Student: The target is an HTH LysR-type domain-containing protein from Pseudomonadota, possibly just one domain of it. Its sequence: MLDNLRGMAVFASVVGHGSFSGSARELGITTSAVSQQIRSLENELGVVLLHRSTRKLSLTEAGESFYESAKMWSARLSKVESKLINCVMS

The binder is a nanobody, numbered sequentially rather than by an antibody scheme. Its starting sequence: QVQLQESGGGLVQPGGSLRLSCAASGDISNILITGWYRQAPGHQRELVAVKFRSGSESYTESVKGRFTISRDNARKMVYLQMNSLKPEDTAVYYCNAMILLRYGRSDRVSPYWGQGTQVTVSS

Where does it sit?

Tutor: On a mostly helical surface. The target offers hydrophobic residues such as Met8, Leu45, Phe66 and Trp73, alongside polar ones such as Asn4, Glu44, Glu61, Ser65, Ser69 and Arg76. All the structures and outcomes we discuss are computed predictions, with no experimental test behind them.

Student: Would the R108E variant, in CDR3, be predicted to bind less well than the starting design?

Tutor: Yes, far less well. The binder's Arg108 only grazes the target's Ser65, and with glutamate the model finds no reliable docking. That faint contact explains little, though a new negative charge may be unwelcome on the helix carrying the target's Glu61.

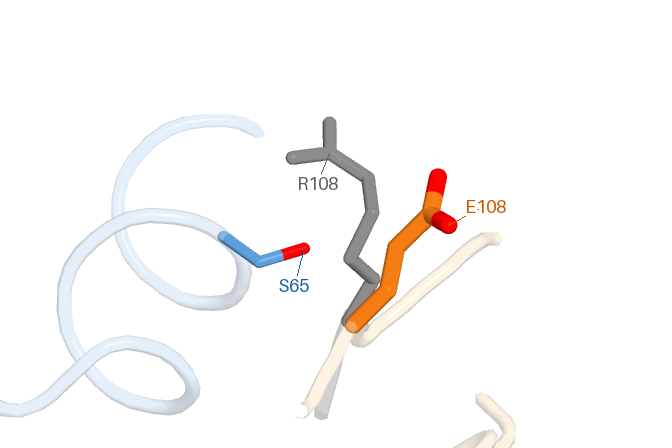
R108E beside the target's Ser65, with the old side chain gray, the new one orange and target residues blue. Dashes in these pictures mark polar contacts in a single prediction; only those that persist from model to model count as bonds in the text.

Student: Does I33A, in CDR1, weaken predicted binding?

Tutor: Yes, greatly. The binder's Ile33 rests against the target's Met8, Leu45, Phe66 and Trp73, whereas the alanine variant has no dependable placement. A lone methyl group probably leaves that hydrophobic patch unfilled.

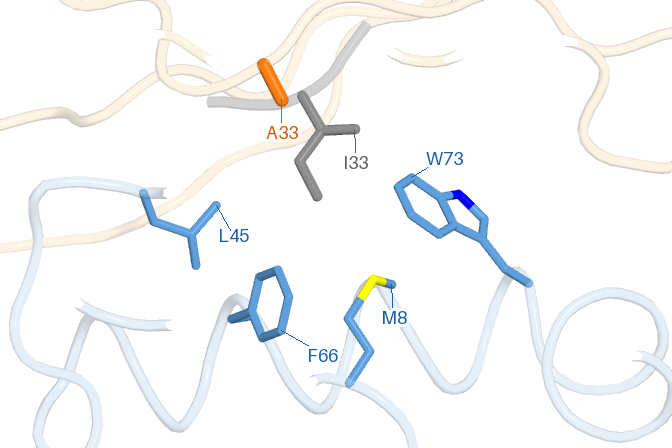
I33A with the target's Met8, Leu45, Phe66 and Trp73.

Student: Is E57I, in CDR2, a mutation I'd regret ordering?

Tutor: Not really; predicted binding is about the same. Neither glutamate nor isoleucine keeps a lasting contact with the target here, and the binder's Phe52 loses its packing against the target's Glu44 at no evident cost. The mutation isn't kept.

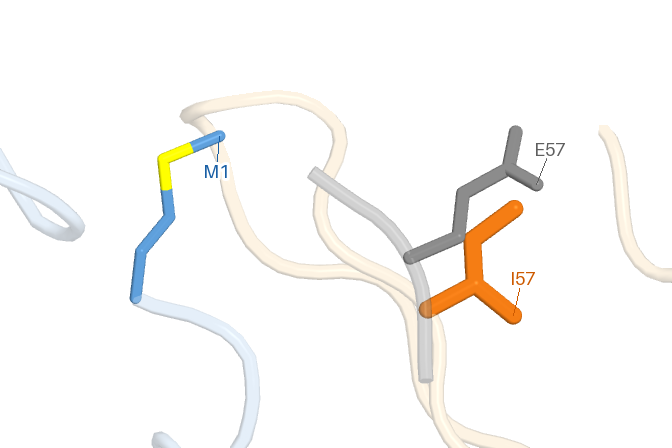
E57I near the target's Met1.

Student: Would L32Y, in CDR1, be expected to bind less well?

Tutor: Yes, by a wide margin. The binder's Leu32 brushes the target's Leu45 and Val47, and tyrosine leaves the docking uncertain. Its long, rigid ring may not fit this edge, though such light contacts can't establish that.

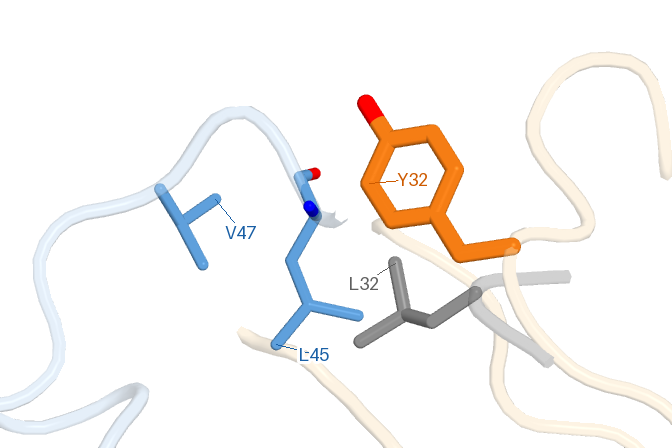
L32Y with the target's Leu45 and Val47.

Student: Does S58V, in CDR2, lower the modelled binding?

Tutor: Yes, it does. The binder's Ser58 lies against the target's Met1 and hydrogen-bonds to its backbone. With valine, no convincing complex emerges. The branched side chain has no hydroxyl, so I infer that a small polar group suits this spot.

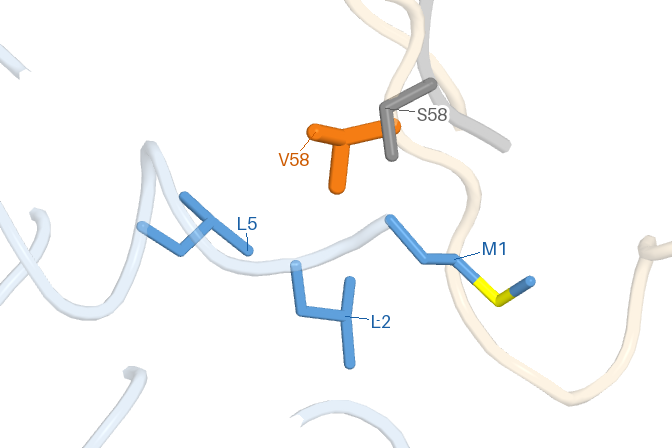
S58V with the target's Met1, Leu2 and Leu5.

Student: Would I regret ordering R53G, also in CDR2?

Tutor: Probably; predicted binding gets worse. The binder's Arg53 hydrogen-bonds to the backbone of the target's Leu45, and the glycine variant can't be placed with confidence. Glycine removes the side chain and may also loosen the loop.

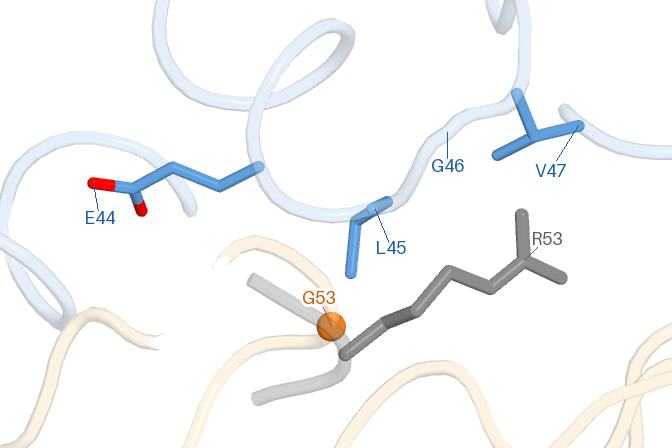
R53G with the target's Glu44, Leu45, Gly46 and Val47.

Student: Would R105K, in CDR3, bind less well in the model?

Tutor: No, about as well. Arginine and lysine are both positive, and each only skims the target's Glu61. Elsewhere, the binder's Val50 leaves the target's Trp73, and the binder's Arg45 no longer sits close to the like charge of the target's Arg76. The starting design remains the best design so far.

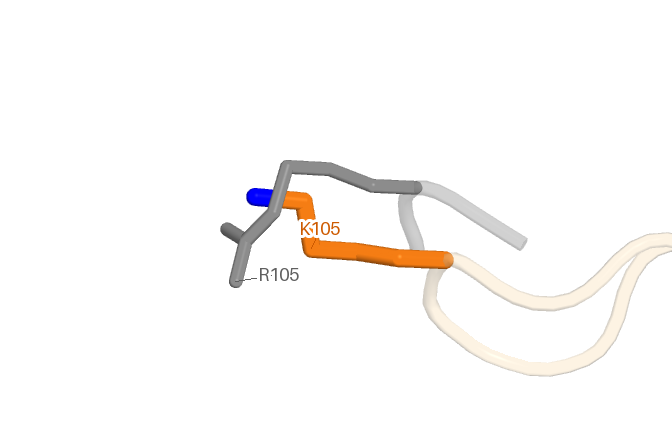
R105K, with no target residue near enough to be drawn.

Student: Does D107E, in CDR3, reduce predicted binding?

Tutor: No, it improves it, so we carry it forward. The binder's Asp107 lies against the target's Ala62. Glutamate keeps that contact and adds a hydrogen bond from its own backbone to the target's Glu61, while the binder's Ser106 loses its bond to Glu61 and Val50 leaves the target's Trp73. Since the charge is unchanged, the extra length may help by letting the loop settle differently.

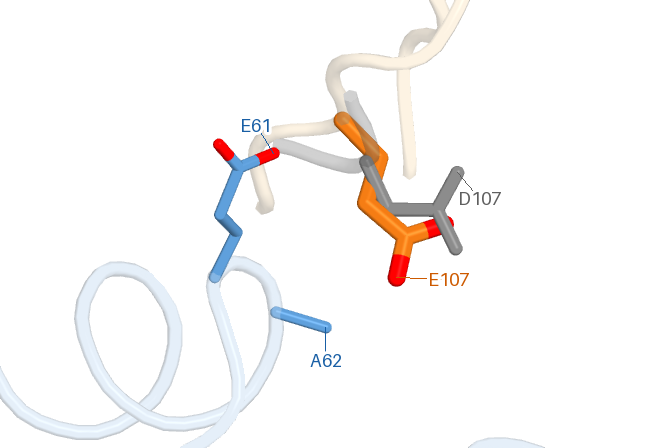
D107E with the target's Glu61 and Ala62.

Student: On that new background, is I33S an order I'd regret?

Tutor: Probably; predicted binding falls sharply. The binder's Ile33 covers the target's Met8, Leu45 and Phe66, and serine gives no trustworthy docking. Together with alanine, this suggests that the patch needs a substantial hydrophobic side chain.

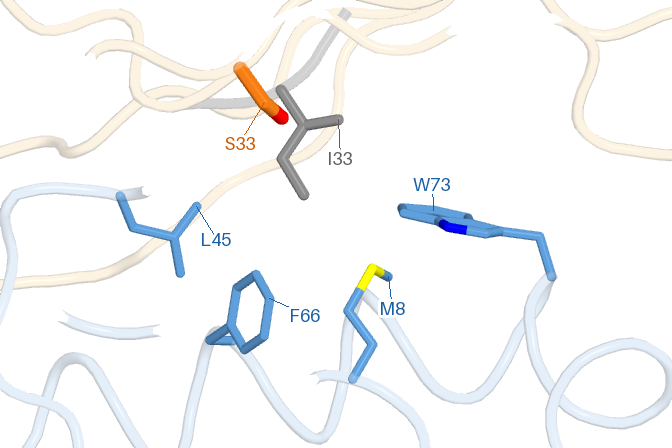
I33S with the target's Met8, Leu45, Phe66 and Trp73.

Student: With Glu107 in place, would R53G be predicted to bind less well than the best design so far?

Tutor: Yes, less well. Here the binder's Arg53 packs against the target's Leu45, while glycine hardly reaches Glu44 or Leu45. The binder's Ser54 loses its packing on Glu44, and Glu107 its bond to Glu61. The binder's Leu32, Tyr37 and Arg45 gain contacts with the target's Leu45, Glu81 and Ser78 respectively, apparently without compensating. Both glycine variants suggest that this side chain helps seat CDR2.

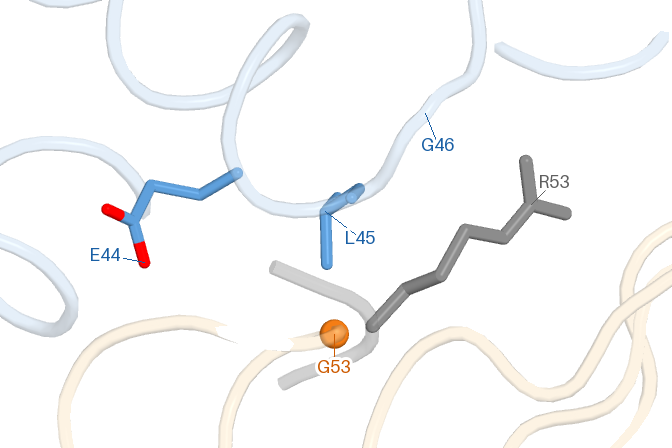
R53G with the target's Glu44, Leu45 and Gly46.

Student: Does the N96W variant, in CDR3, bind less well in the predictions?

Tutor: No, it binds far better and becomes the best design so far. The binder's Asn96 both touches and hydrogen-bonds to the target's Trp73; tryptophan keeps only the packing. The binder's Leu47 now meets Trp73 too, and its Arg45 bonds to the backbone of the target's Arg76, although Ser54 loses a hydrogen bond to the target's Glu44. Covering Trp73 with a broad aromatic surface seems worth more than the polar contacts given up.

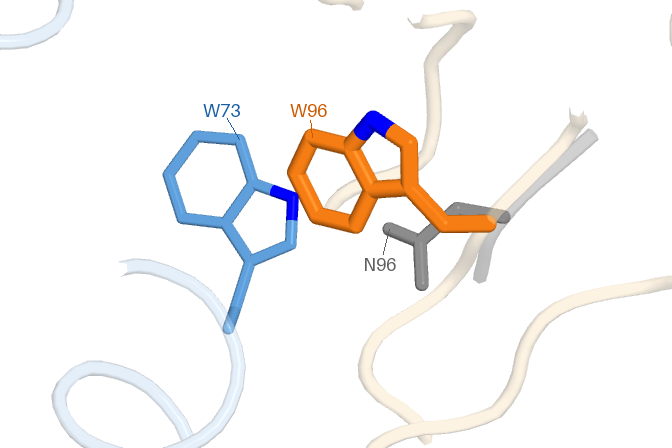
N96W with the target's Trp73.

Student: Would I be sorry to order S110P, in CDR3?

Tutor: Probably; modelled binding is much worse. The binder's Ser110 grazes the target's Ser69, and proline grazes Ser65 and Ser69. The binder's Arg45 also loses its bond to the target's Arg76. Those changes hardly explain so large a drop. Proline restricts the backbone and lacks an amide hydrogen, so it may distort CDR3.

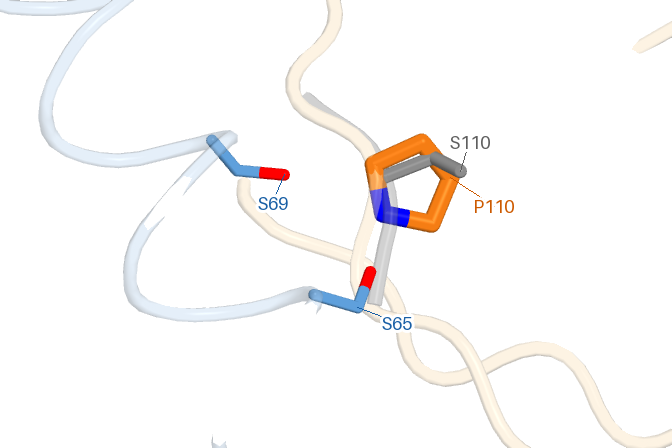
S110P with the target's Ser65 and Ser69.

Student: Would S58D be expected to bind less well?

Tutor: Yes, less well. The binder's Ser58 now hydrogen-bonds to the target's Asn4 as well as the Met1 backbone. Aspartate instead touches Leu2 and bonds to the backbone of Asp3, bringing two negative charges together. The binder's Ser54 regains its bond to the target's Glu44, but Arg108 comes off the target's Ser65. Repulsion may contribute, and with valine also losing, a small neutral hydroxyl looks preferable.

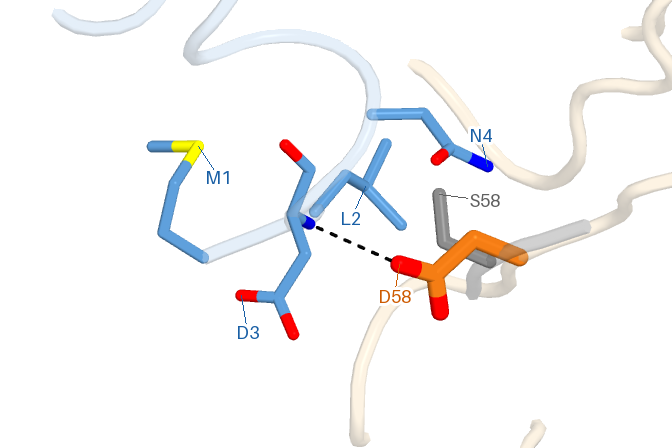
S58D with the target's Met1, Leu2, Asp3 and Asn4.

Student: Does S56D, in CDR2, weaken the computed binding?

Tutor: Yes, severely. The binder's Ser56 lightly touches the target's Asn4 and Glu44, and the aspartate variant finds no settled position. A carboxylate beside Glu44 would plausibly be repelled.

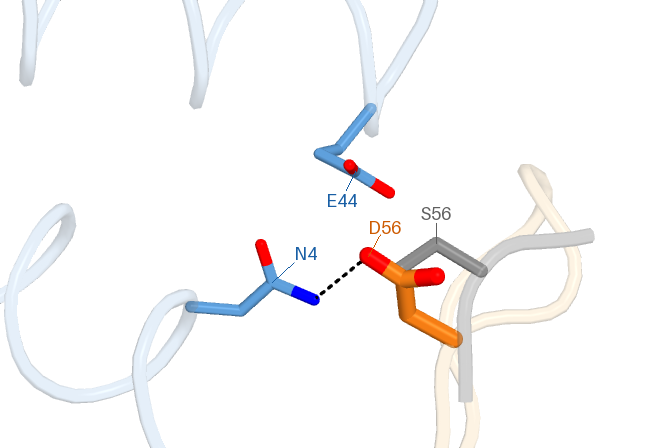
S56D with the target's Asn4 and Glu44.

Student: Is M98F, in CDR3, one I'd regret ordering?

Tutor: No, it improves predicted binding, and we keep it. The binder's Met98 lies against the target's Phe66, Ser69, Ala70 and Trp73. Phenylalanine retains those and reaches Met8 too, so its flat ring probably fills this aromatic-lined hollow more fully. The binder's Val50 and Ser58 also gain packing against the target's Asn4 and Leu2 respectively.

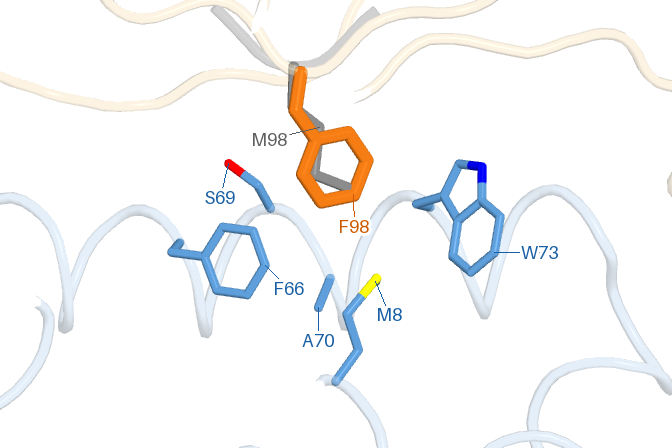
M98F with the target's Met8, Phe66, Ser69, Ala70 and Trp73.

Student: Would V50I, in CDR2, be predicted to bind less well?

Tutor: Yes, less well. The binder's Val50 fits against the target's Asn4 and Leu5, with its backbone hydrogen-bonded to Asn4. Isoleucine scarcely touches either, and the binder's Phe52 loses Leu5. New contacts, from the binder's Gln44 and Arg45 to the target's Ser78 and from Val109 to the target's Ala62, don't make up for it. The extra carbon may push a snug surface apart.

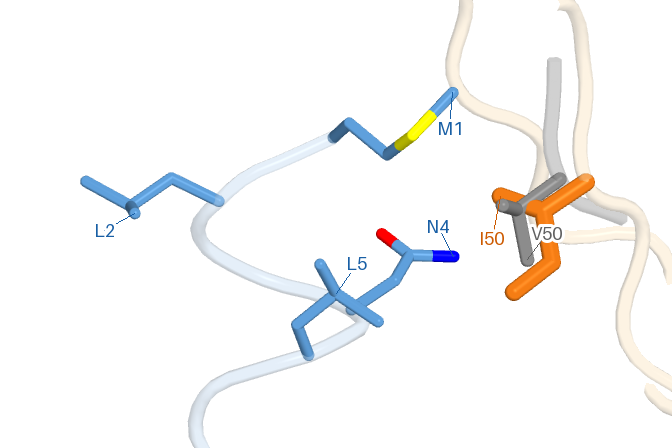
V50I with the target's Met1, Leu2, Asn4 and Leu5.

Student: Does F98I bind less well than the best design so far in the model?

Tutor: Yes, less well. The binder's Phe98 spans the target's Met8, Phe66, Ser69, Ala70 and Trp73, but isoleucine retains only Phe66. The binder's Ser106 and Arg108 lose contacts with the target's Glu61, and Arg108 with Ser65, though Val109 gains Ala62. Methionine, isoleucine and phenylalanine are all hydrophobic, so reach and shape probably decide this position.

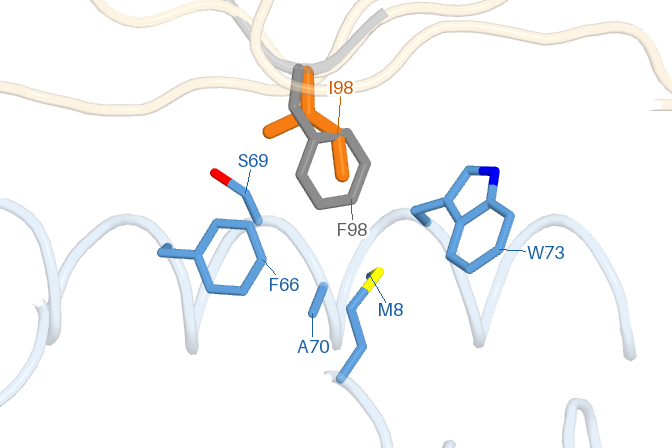
F98I with the target's Met8, Phe66, Ser69, Ala70 and Trp73.

Student: Would I regret ordering S54H, in CDR2?

Tutor: Not really; predicted binding is essentially unchanged. Both residues lie against the target's Glu44 and form a backbone-to-backbone hydrogen bond with it, which may explain the tolerance. The binder's Phe52 gains contact with the target's Leu41, without clear benefit, so serine stays.

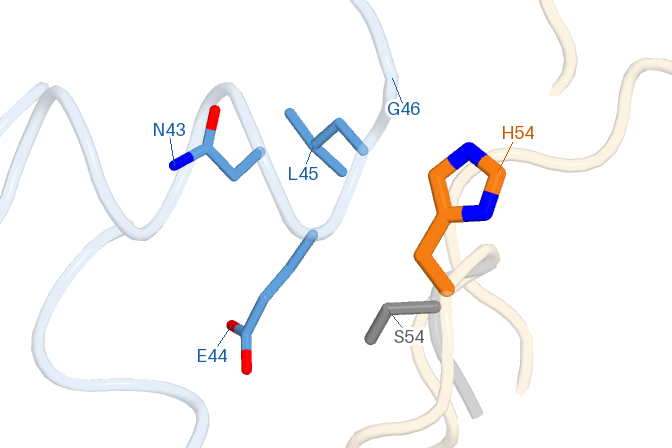
S54H with the target's Asn43, Glu44, Leu45 and Gly46.

Student: Which design is best overall?

Tutor: The one carrying D107E, N96W and M98F. It has a confidently modelled interface and is predicted to bind far better than the start.

Its sequence: QVQLQESGGGLVQPGGSLRLSCAASGDISNILITGWYRQAPGHQRELVAVKFRSGSESYTESVKGRFTISRDNARKMVYLQMNSLKPEDTAVYYCWAFILLRYGRSERVSPYWGQGTQVTVSS

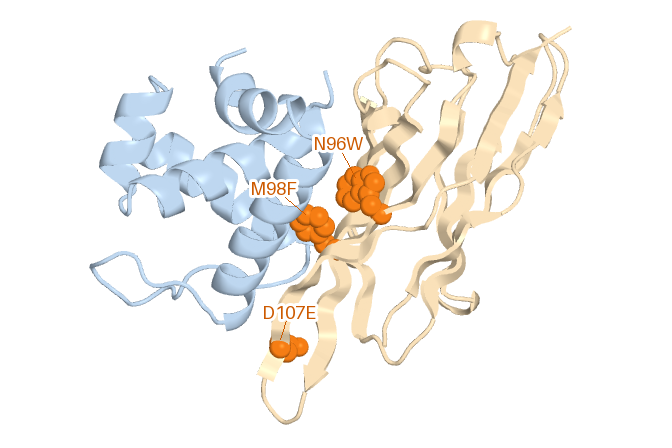
The whole final complex, with the target pale blue, the binder pale orange and side chains that differ from the start as orange spheres.

Student: So what does this target want from a binder?

Tutor: The predictions favor a well-filled hydrophobic center. The binder's Ile33 covers the target's Met8, Leu45 and Phe66, its Trp96 lies on Trp73, and its Phe98 bridges the two areas. Framework residues Tyr37, Arg45, Leu47 and Trp113 extend the interface over the target's Trp73, Arg76 and Leu77, though none was varied.

Around that center, they favor a close fit. In CDR2, that means compact Val50 against the target's Asn4 and Leu5, Arg53 against Leu45, and small neutral serines at 56 and 58. In CDR3, they prefer glutamate to aspartate at 107 and keep Arg108, which forms a salt bridge with the target's Glu61 in the final model. Binder positions 54, 57 and 105 tolerate the substitutions tried.

The predictions argue against shrinking binder position 33, putting isoleucine at 50 or 98, or using tyrosine at 32, glycine at 53, valine at 58 or proline at 110. They also disfavor new negative charges at 56, 58 and 108, which lie near the target's acidic Glu44, Asp3 and Glu61.